# Substitutions in a minibinder against release factor glutamine methyltransferase

The target is release factor glutamine methyltransferase from Desulfovibrio.

Target sequence: MAHHTALSLTSSPDVTATTPRICQSAVSLQQYLVEAATRLRQAGIDSPRLCAQLLLCHLLKIDRLRCTLETEMELTSAQVKAVNLLVNRKIKGEPLAYLIGHKEFFSRNFSVTPDTLIPRPDTELLVATALELLPASPLTFADVGAGSGCIGITIALERTSWHGVLFDLNPRTIAVAQANAHRLKATSRLTCVQADMRLAPLQACAYDLVVSNPPYIAECERSQIMDEVLHFEPHMALFSSENGIACLKIVVALAAPALKTGGLLLLEHGANQGAKVRRLLDESFVFGGICTRKDLAGLERCTLAWKH

Starting binder sequence: MSKKYKLAFVKIKNPDGSTWPPLPVIFKSEDIPEKTPDNEEIIYSEKNPEEFEKVLEEQKERGLLKGIDNLL

Predicted complex (target, then binder):
Amino acid sequence: MAHHTALSLTSSPDVTATTPRICQSAVSLQQYLVEAATRLRQAGIDSPRLCAQLLLCHLLKIDRLRCTLETEMELTSAQVKAVNLLVNRKIKGEPLAYLIGHKEFFSRNFSVTPDTLIPRPDTELLVATALELLPASPLTFADVGAGSGCIGITIALERTSWHGVLFDLNPRTIAVAQANAHRLKATSRLTCVQADMRLAPLQACAYDLVVSNPPYIAECERSQIMDEVLHFEPHMALFSSENGIACLKIVVALAAPALKTGGLLLLEHGANQGAKVRRLLDESFVFGGICTRKDLAGLERCTLAWKH
Amino acid sequence: MSKKYKLAFVKIKNPDGSTWPPLPVIFKSEDIPEKTPDNEEIIYSEKNPEEFEKVLEEQKERGLLKGIDNLL
Repeated sequence: MAHHTALSLTSSPDVTATTPRICQSAVSLQQYLVEAATRLRQAGIDSPRLCAQLLLCHLLKIDRLRCTLETEMELTSAQVKAVNLLVNRKIKGEPLAYLIGHKEFFSRNFSVTPDTLIPRPDTELLVATALELLPASPLTFADVGAGSGCIGITIALERTSWHGVLFDLNPRTIAVAQANAHRLKATSRLTCVQADMRLAPLQACAYDLVVSNPPYIAECERSQIMDEVLHFEPHMALFSSENGIACLKIVVALAAPALKTGGLLLLEHGANQGAKVRRLLDESFVFGGICTRKDLAGLERCTLAWKH
Repeated sequence: MSKKYKLAFVKIKNPDGSTWPPLPVIFKSEDIPEKTPDNEEIIYSEKNPEEFEKVLEEQKERGLLKGIDNLL
């Protein structure tokens, strides 16, 4: 039997999420998921049931299997209030990865914060290419613009004899990479350093591999970016001056002297930038074997080059 | 014997009051920072010689400076 309450709904939506309905009965996990998914669907959020599950699992510290099986688990009013805050943030467009604090990349979870780009599936091509083209024997690498550290940490975990340095301009960003390296047990082989790569702080002729996913989006392309990315992810990780090319040019310039003879440069770039990146590499006069690889959608994504 | 680059460490305070472990920072010798954001504290040999050496030795002992030894 429903209880009647005279409470006014004159406050903000967050206040109404804690209104007197809570006084009448406990909310089951299944009942909550249906209600949360409905709110997310009405807000236009993709995959609203899955999103609700992931937010709830995050709050409760349970996996999705347990969430699926324990449909009658009762949620406390404090738990409902806390998950509703996450749902409200998702309705406002905040990326799921920032709400739950991690993103899967190359089958591992990486902690992410608003100070880091959220790892992209397309970026796995950089890792796969490095592992394909370079021998498993010991080598030294640099990850330039490391963000969360997903590229460099993954490489070190897939190749236990490789040692690397992860660089990022933003100290809060590289701190996330350091935390990821620690949690994933890679700190003995990785050094995370804040540095401005325009200063080219890499030792000459010291690296077998330089890998980078630098900012490459042009300001004029701002309207083509999903609102979720534009409004919530760090703009310094997205945009590059000179019509999207400036950071790519910086990485080519720093990699040329830093690579050993026979060393490999790997760069991620936009689908329409392959020709320009190949030209930058060719015009440096120290790279050969220049080749662009396509992502799973058939779009140019990663350019590789070997130092003479 | 002036080096092209210098090493510093930055301490970052999160909004929740927690701190990250000191992070190595590389900068040009002529670009020694004079001010930092309120949530960051920078430690380098000219400003904080005893603290710098303490953090340096701790980070070396933990292996956290591998790969940048040649810059120092």

All structures and outcomes described here are computed predictions about the binding interface, not measurements.

1. I26→R ranks far worse than the starting design, which remains the reference. In the binder's second strand, I26 rests against target V193 and forms a backbone-to-backbone hydrogen bond with target Q194, as paired strands do. With arginine, the binder cannot be placed reliably on the target. A long, charged side chain probably suits this nonpolar spot poorly, and it lacks the branching near the backbone that makes isoleucine a good strand former.

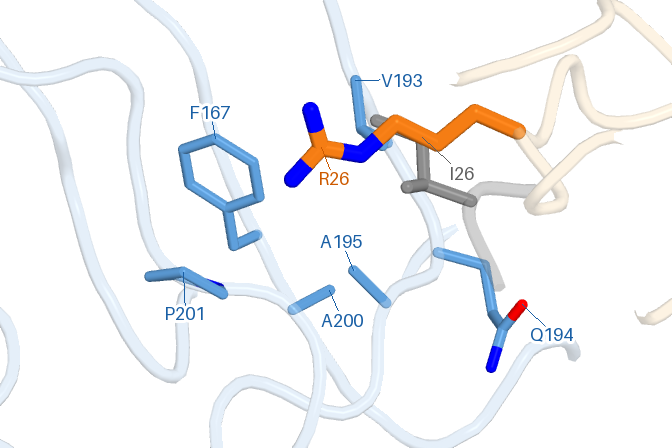
I26→R, with the old side chain in gray, the new one in orange, and target residues including F167, V193 and Q194 in blue. Here and below, any dashes link polar atoms that lie close in one sampled model; the discussion ignores those that don't recur across predictions.

2. P21→A leaves predicted affinity about the same, and the reference is unchanged. Proline in this binder loop only grazes target Q178, and so does alanine. The rigid proline ring therefore seems dispensable, while a methyl group offers the glutamine nothing new.

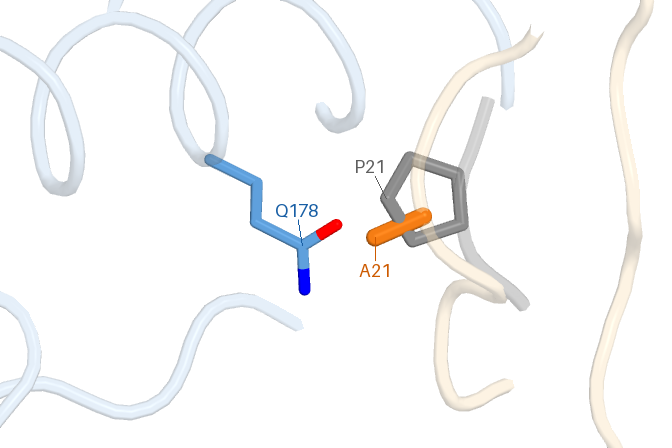
P21→A beside target Q178.

3. With P22→S + I68→F, predicted affinity falls, and neither substitution is kept. Binder loop residue P22 hardly reaches target Q178, whereas I68, in the second helix, sits against target T191. The variant has no dependable predicted position. Serine may loosen the loop, or the phenyl ring may fit badly where isoleucine lay, but the two effects cannot be separated.

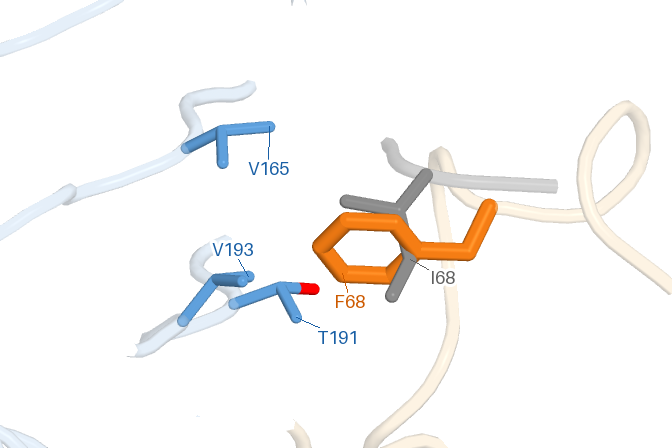
I68→F with target V165, T191 and V193.

4. E40→L + L65→M ranks far worse and is set aside. Both binder positions are marginal contacts in the reference: E40, in the third strand, brushes target P171, and L65, in the second helix, brushes target T191. The variant's placement is uncertain, and such faint contacts do not explain so large a loss.

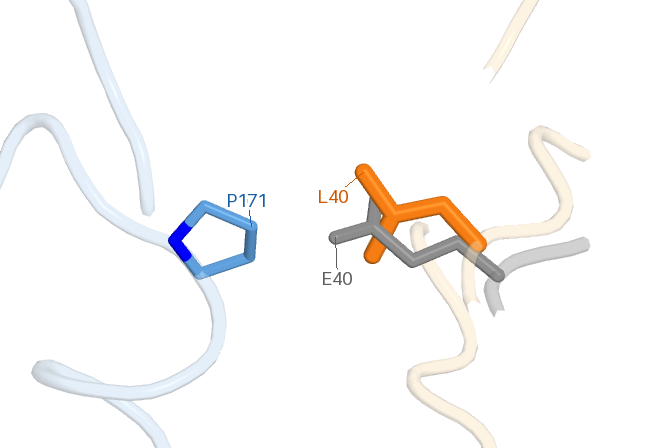
E40→L near target P171, with the variant laid onto the reference's pose.

5. Predicted affinity falls with L65→H alone, so leucine stays. Its contact with target T191 is minimal, yet with histidine the binder has no well-defined position on the target. One possibility is that leucine matters within the binder, supporting the second helix in a way that a more polar ring cannot.

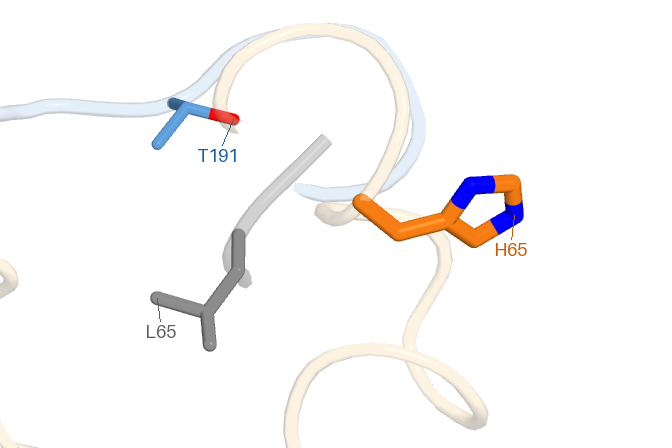
L65→H beside target T191.

6. The variant L65→T + K66→R ranks worse and is not carried forward. In the reference's second helix, L65 skims target T191 and K66 hydrogen-bonds to it through the backbone. Arginine retains both the positive charge and the backbone groups, but no reliable complex shows whether the bond survives. Threonine is a poorer helix former than leucine and could contribute to the loss, though its effect is not isolated.

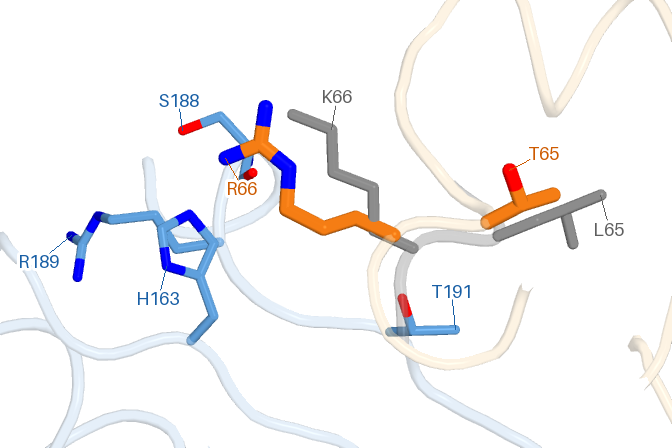
L65→T + K66→R with target H163, S188, R189 and T191, the variant laid onto the reference's pose.

7. K66→G makes predicted affinity fall sharply, and the reference stands. The hydrogen bond from binder K66 to target T191 uses the backbone, so glycine could in principle make it, yet the variant cannot be positioned with confidence. Glycine's flexibility tends to destabilize helices, and it may leave this backbone less ready to meet the target.

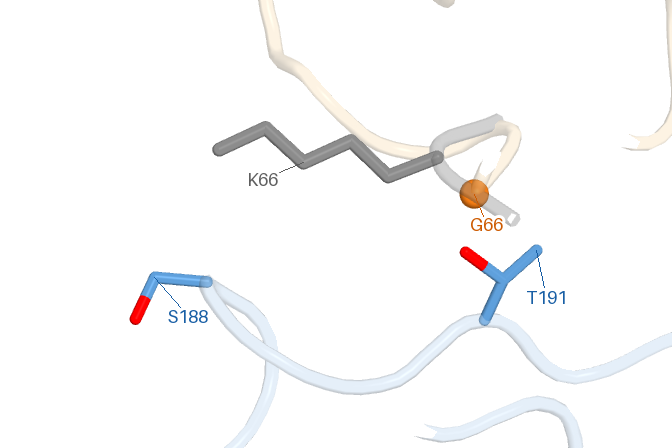
K66→G with target S188 and T191.

8. K13→Y + I26→L ranks far worse, and both substitutions are dropped. Binder K13 lies in a loop with no consistent target contact, while I26 meets target V193 and pairs with the backbone of Q194. The variant's contacts are too uncertain to read. Leucine is about as nonpolar as isoleucine but branches farther from the backbone and favors strands less. Taken with variant 1, this suggests that shape matters at position 26, although Y13 may share the blame.

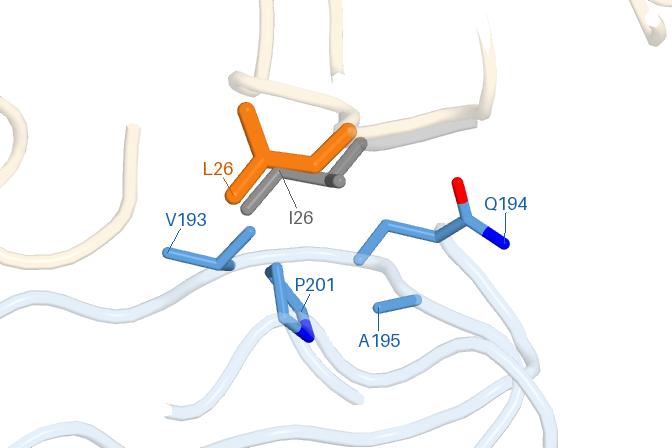
I26→L with target V193, Q194, A195 and P201.

9. For Y5→M + L65→S, predicted affinity falls, leaving the starting design as the reference. Y5, in the binder's first strand, lies against target L199 and P201 and hydrogen-bonds to the backbone of L199 and A200. Methionine has neither the ring nor the hydroxyl for that combined role. No trustworthy placement emerges, and since serine also replaces the helical leucine near target T191, already sensitive in variant 5, either change could be responsible.

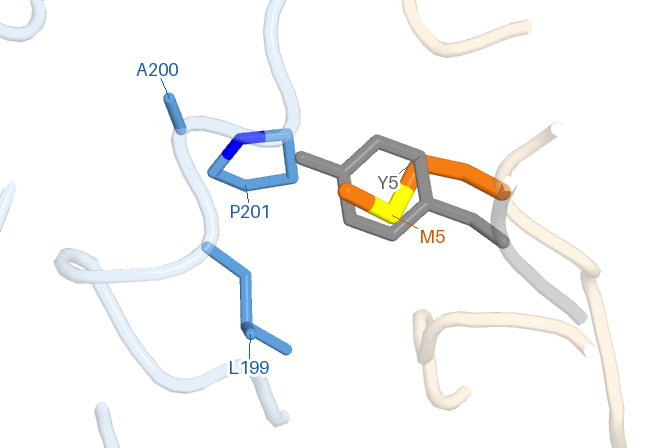
Y5→M with target L199, A200 and P201.

10. N70→Y ranks better and becomes the reference. Asparagine, in the binder's second helix, only just reaches target Q203. Tyrosine lies against Q203 and hydrogen-bonds to the backbone of P201 in the same target loop. Elsewhere, binder I26 gains contact with target P201, and binder I12 loses contact with target R172. The benefit plausibly comes from a longer side chain that spans the gap, offering a broad ring while still able to hydrogen-bond.

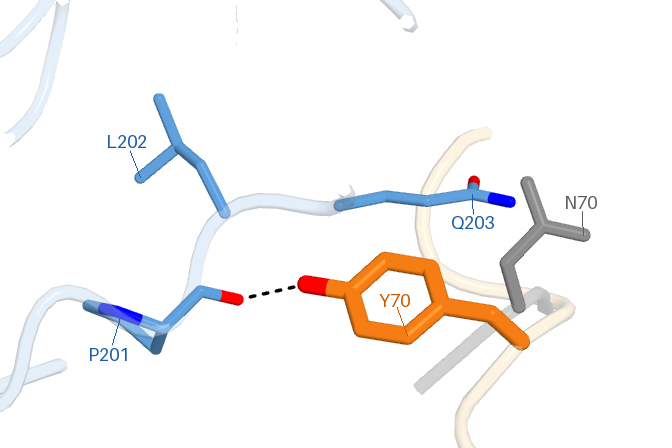
N70→Y with target P201, L202 and Q203.

11. Predicted affinity rises with L23→I + G67→F, and both join Y70 in the reference. In the binder's second strand, I23 keeps leucine's contact with target A175 but gives up Q178. In the second helix, G67 has only glancing contact with target V165, T191 and Y207, whereas F67 settles against H163, R189 and L190 and makes a backbone hydrogen bond to T191. Binder Y70 rearranges too, trading its bond to target P201 and its packing against Q203 for contacts with T140 and A206 and a backbone-to-backbone bond with Q203. Binder I26 loses its contact with target P201. Covering more target surface with a ring is a likely source of the gain, but isoleucine's preference for strands may also help.

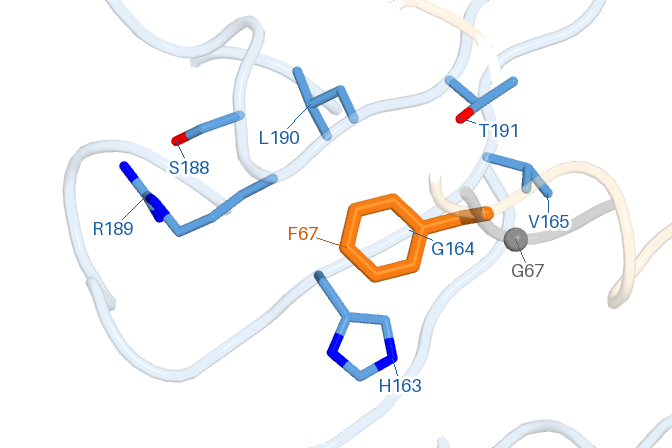
G67→F with target residues including H163, R189, L190 and T191.

12. W20→F + E40→L ranks far worse than the updated reference and is discarded. Binder loop residue W20 leans on A175 and A179 of a target helix, and in this reference binder E40 forms a salt bridge with target R172. The variant yields no reliable arrangement. Leucine cannot make that salt bridge, and phenylalanine offers less surface to cover the alanines, so either or both may account for the loss.

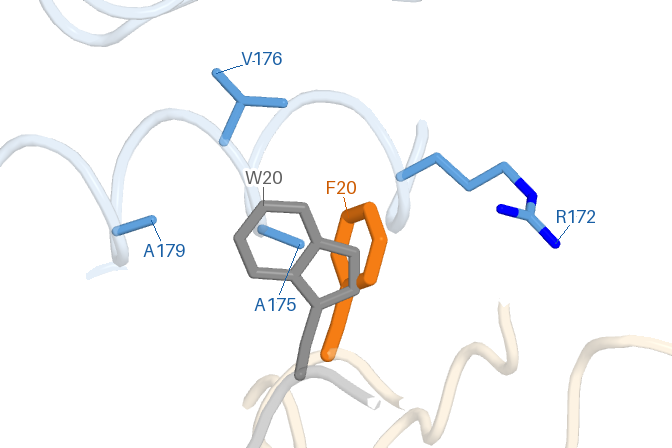
W20→F with target R172, A175, V176 and A179, the variant laid onto the reference's pose.

13. With D69→L + L71→A, the design ranks worse, and the reference holds. Both positions are in the binder's second helix. Residue 69 makes only passing contact with target Q203, whether aspartate or leucine. L71 nestles against V165 and V193 on the target's strands, while A71 contacts F167 instead. Reduced coverage of this nonpolar patch is the more visible explanation, though removing the charge at 69 could also matter.

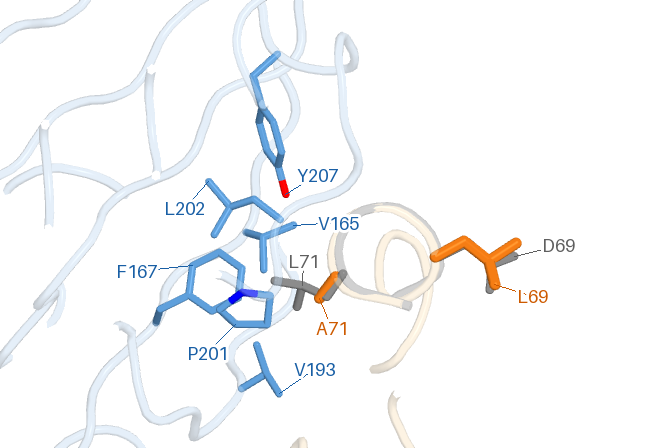
D69→L + L71→A with target residues including V165, F167 and V193.

14. Predicted affinity falls for P21→V + F67→D, so neither is retained. In the binder loop, valine loses even proline's light touch on target Q178. Binder D67 keeps the backbone hydrogen bond to target T191 but loses the ring's contacts with H163, R189 and L190. Elsewhere, binder V10 and I23 gain contact with target P171, I23 also meets target I174, and binder W20 loses target A179. The pattern suggests that bulk serves position 67 better than negative charge, even near a target arginine, although valine's share is unknown.

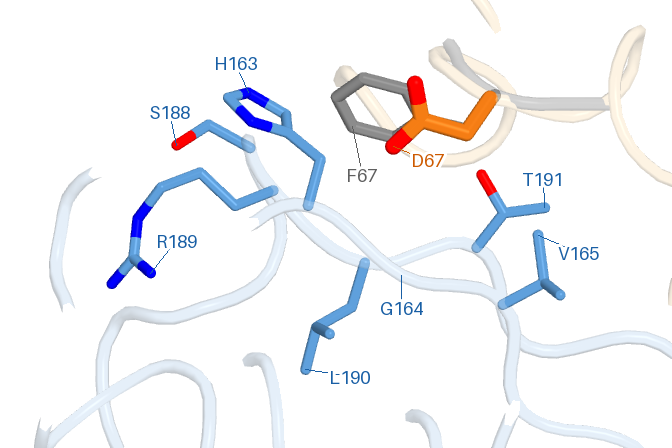
F67→D with target residues including H163, R189, L190 and T191.

15. The pair P21→N + V25→S ranks better and is carried into the reference. Where the binder's loop proline only grazes target Q178, asparagine hydrogen-bonds to it. In the second strand, serine preserves valine's contact with target Q194 and adds a hydrogen bond. Binder V10 gains contact with target P171, while binder W20 and P24 lose target A179 and V193, respectively, and binder D38 loses a salt bridge with target R172. Glutamine can both donate and accept hydrogen bonds, so small polar partners plausibly outweigh these losses. Neither substitution can be credited alone.

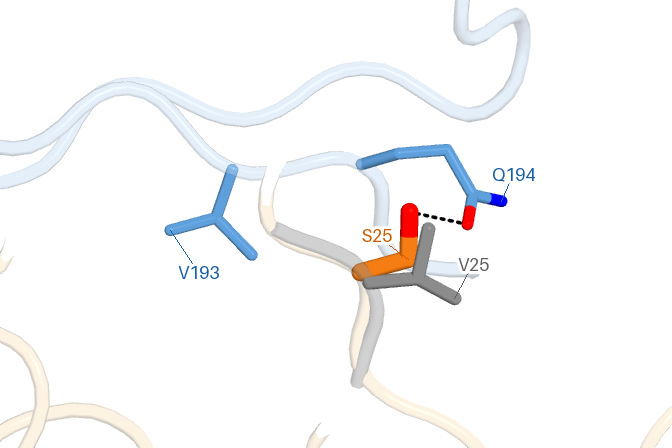
V25→S with target V193 and Q194.

16. With W20→E + S25→R, predicted affinity falls steeply, and the reference is kept. Binder W20 covers target A175 and V176, whereas glutamate merely skims Q178. Binder R25, like serine, both touches and hydrogen-bonds to target Q194. The binder shifts as a whole: its I23 gains target I174, Q178 and V193, but its V10 and I12 lose target P171, and I12 also loses target R172. Replacing a broad ring with a charge beside a nonpolar helix face is a likely cause, though arginine's bulk may contribute.

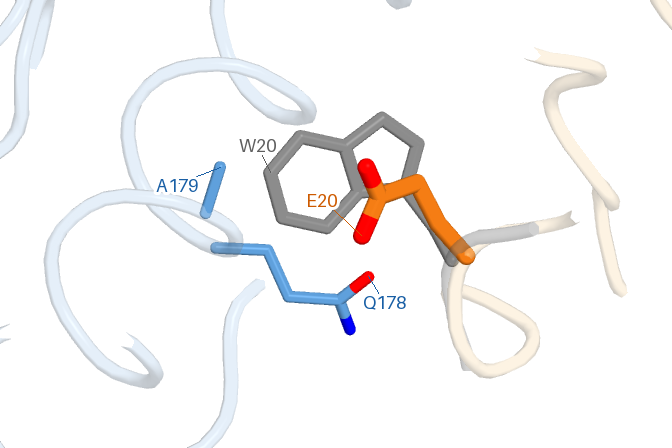
W20→E with target Q178 and A179, the reference binder laid onto the new pose.

The best design overall is variant 15, which carries P21→N + L23→I + V25→S + G67→F + N70→Y. It ranks far better than the starting design, and its interface is predicted with confidence.

Final binder sequence: MSKKYKLAFVKIKNPDGSTWNPIPSIFKSEDIPEKTPDNEEIIYSEKNPEEFEKVLEEQKERGLLKFIDYLL

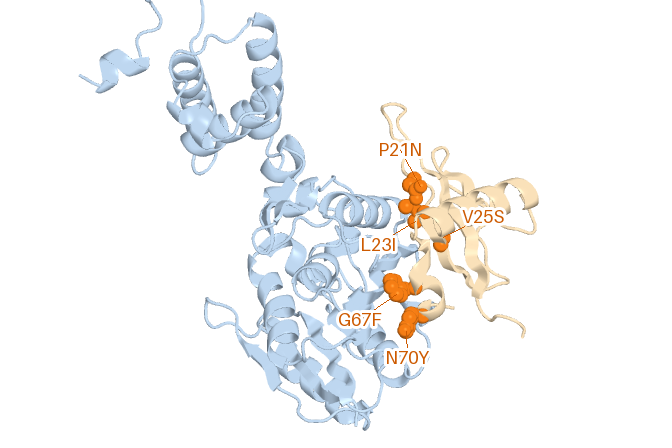
The whole final complex, with the target in pale blue, the binder in pale orange and the side chains that differ from the start as orange spheres.

Against this target, the predictions favor a binder strand that pairs with the backbone of target Q194 through positions 24 and 26, with isoleucine at 26 against target V193. Nearby, they favor small polar side chains, with binder N21 and S25, tested together, hydrogen-bonding to target Q178 and Q194. The target helix bearing P171, A175 and V176 takes nonpolar cover from binder V10, I12, W20 and I23, while binder E40 supplies a countercharge for target R172. Binder Y5 offers a ring and a hydroxyl to target residues 199 to 201.

On the binder's second helix, the predictions favor large side chains: an aromatic ring at 67 against target H163, R189 and L190, tyrosine at 70 against target T140, A206 and Y207 with a hydrogen bond to H163, and leucine at 71 over target V165, F167 and V193. Of the retained substitutions, only N70→Y has a predicted benefit shown on its own.

Single substitutions argue against arginine at binder position 26, histidine at 65 and glycine at 66. With less certainty, paired substitutions argue against removing the rings at 5 and 67, shrinking W20 or L71, making position 40 nonpolar, or exchanging I26 even for leucine. The predictions also favor leaving binder L65 in place, since every variant that replaces it ranks worse despite how little it touches the target.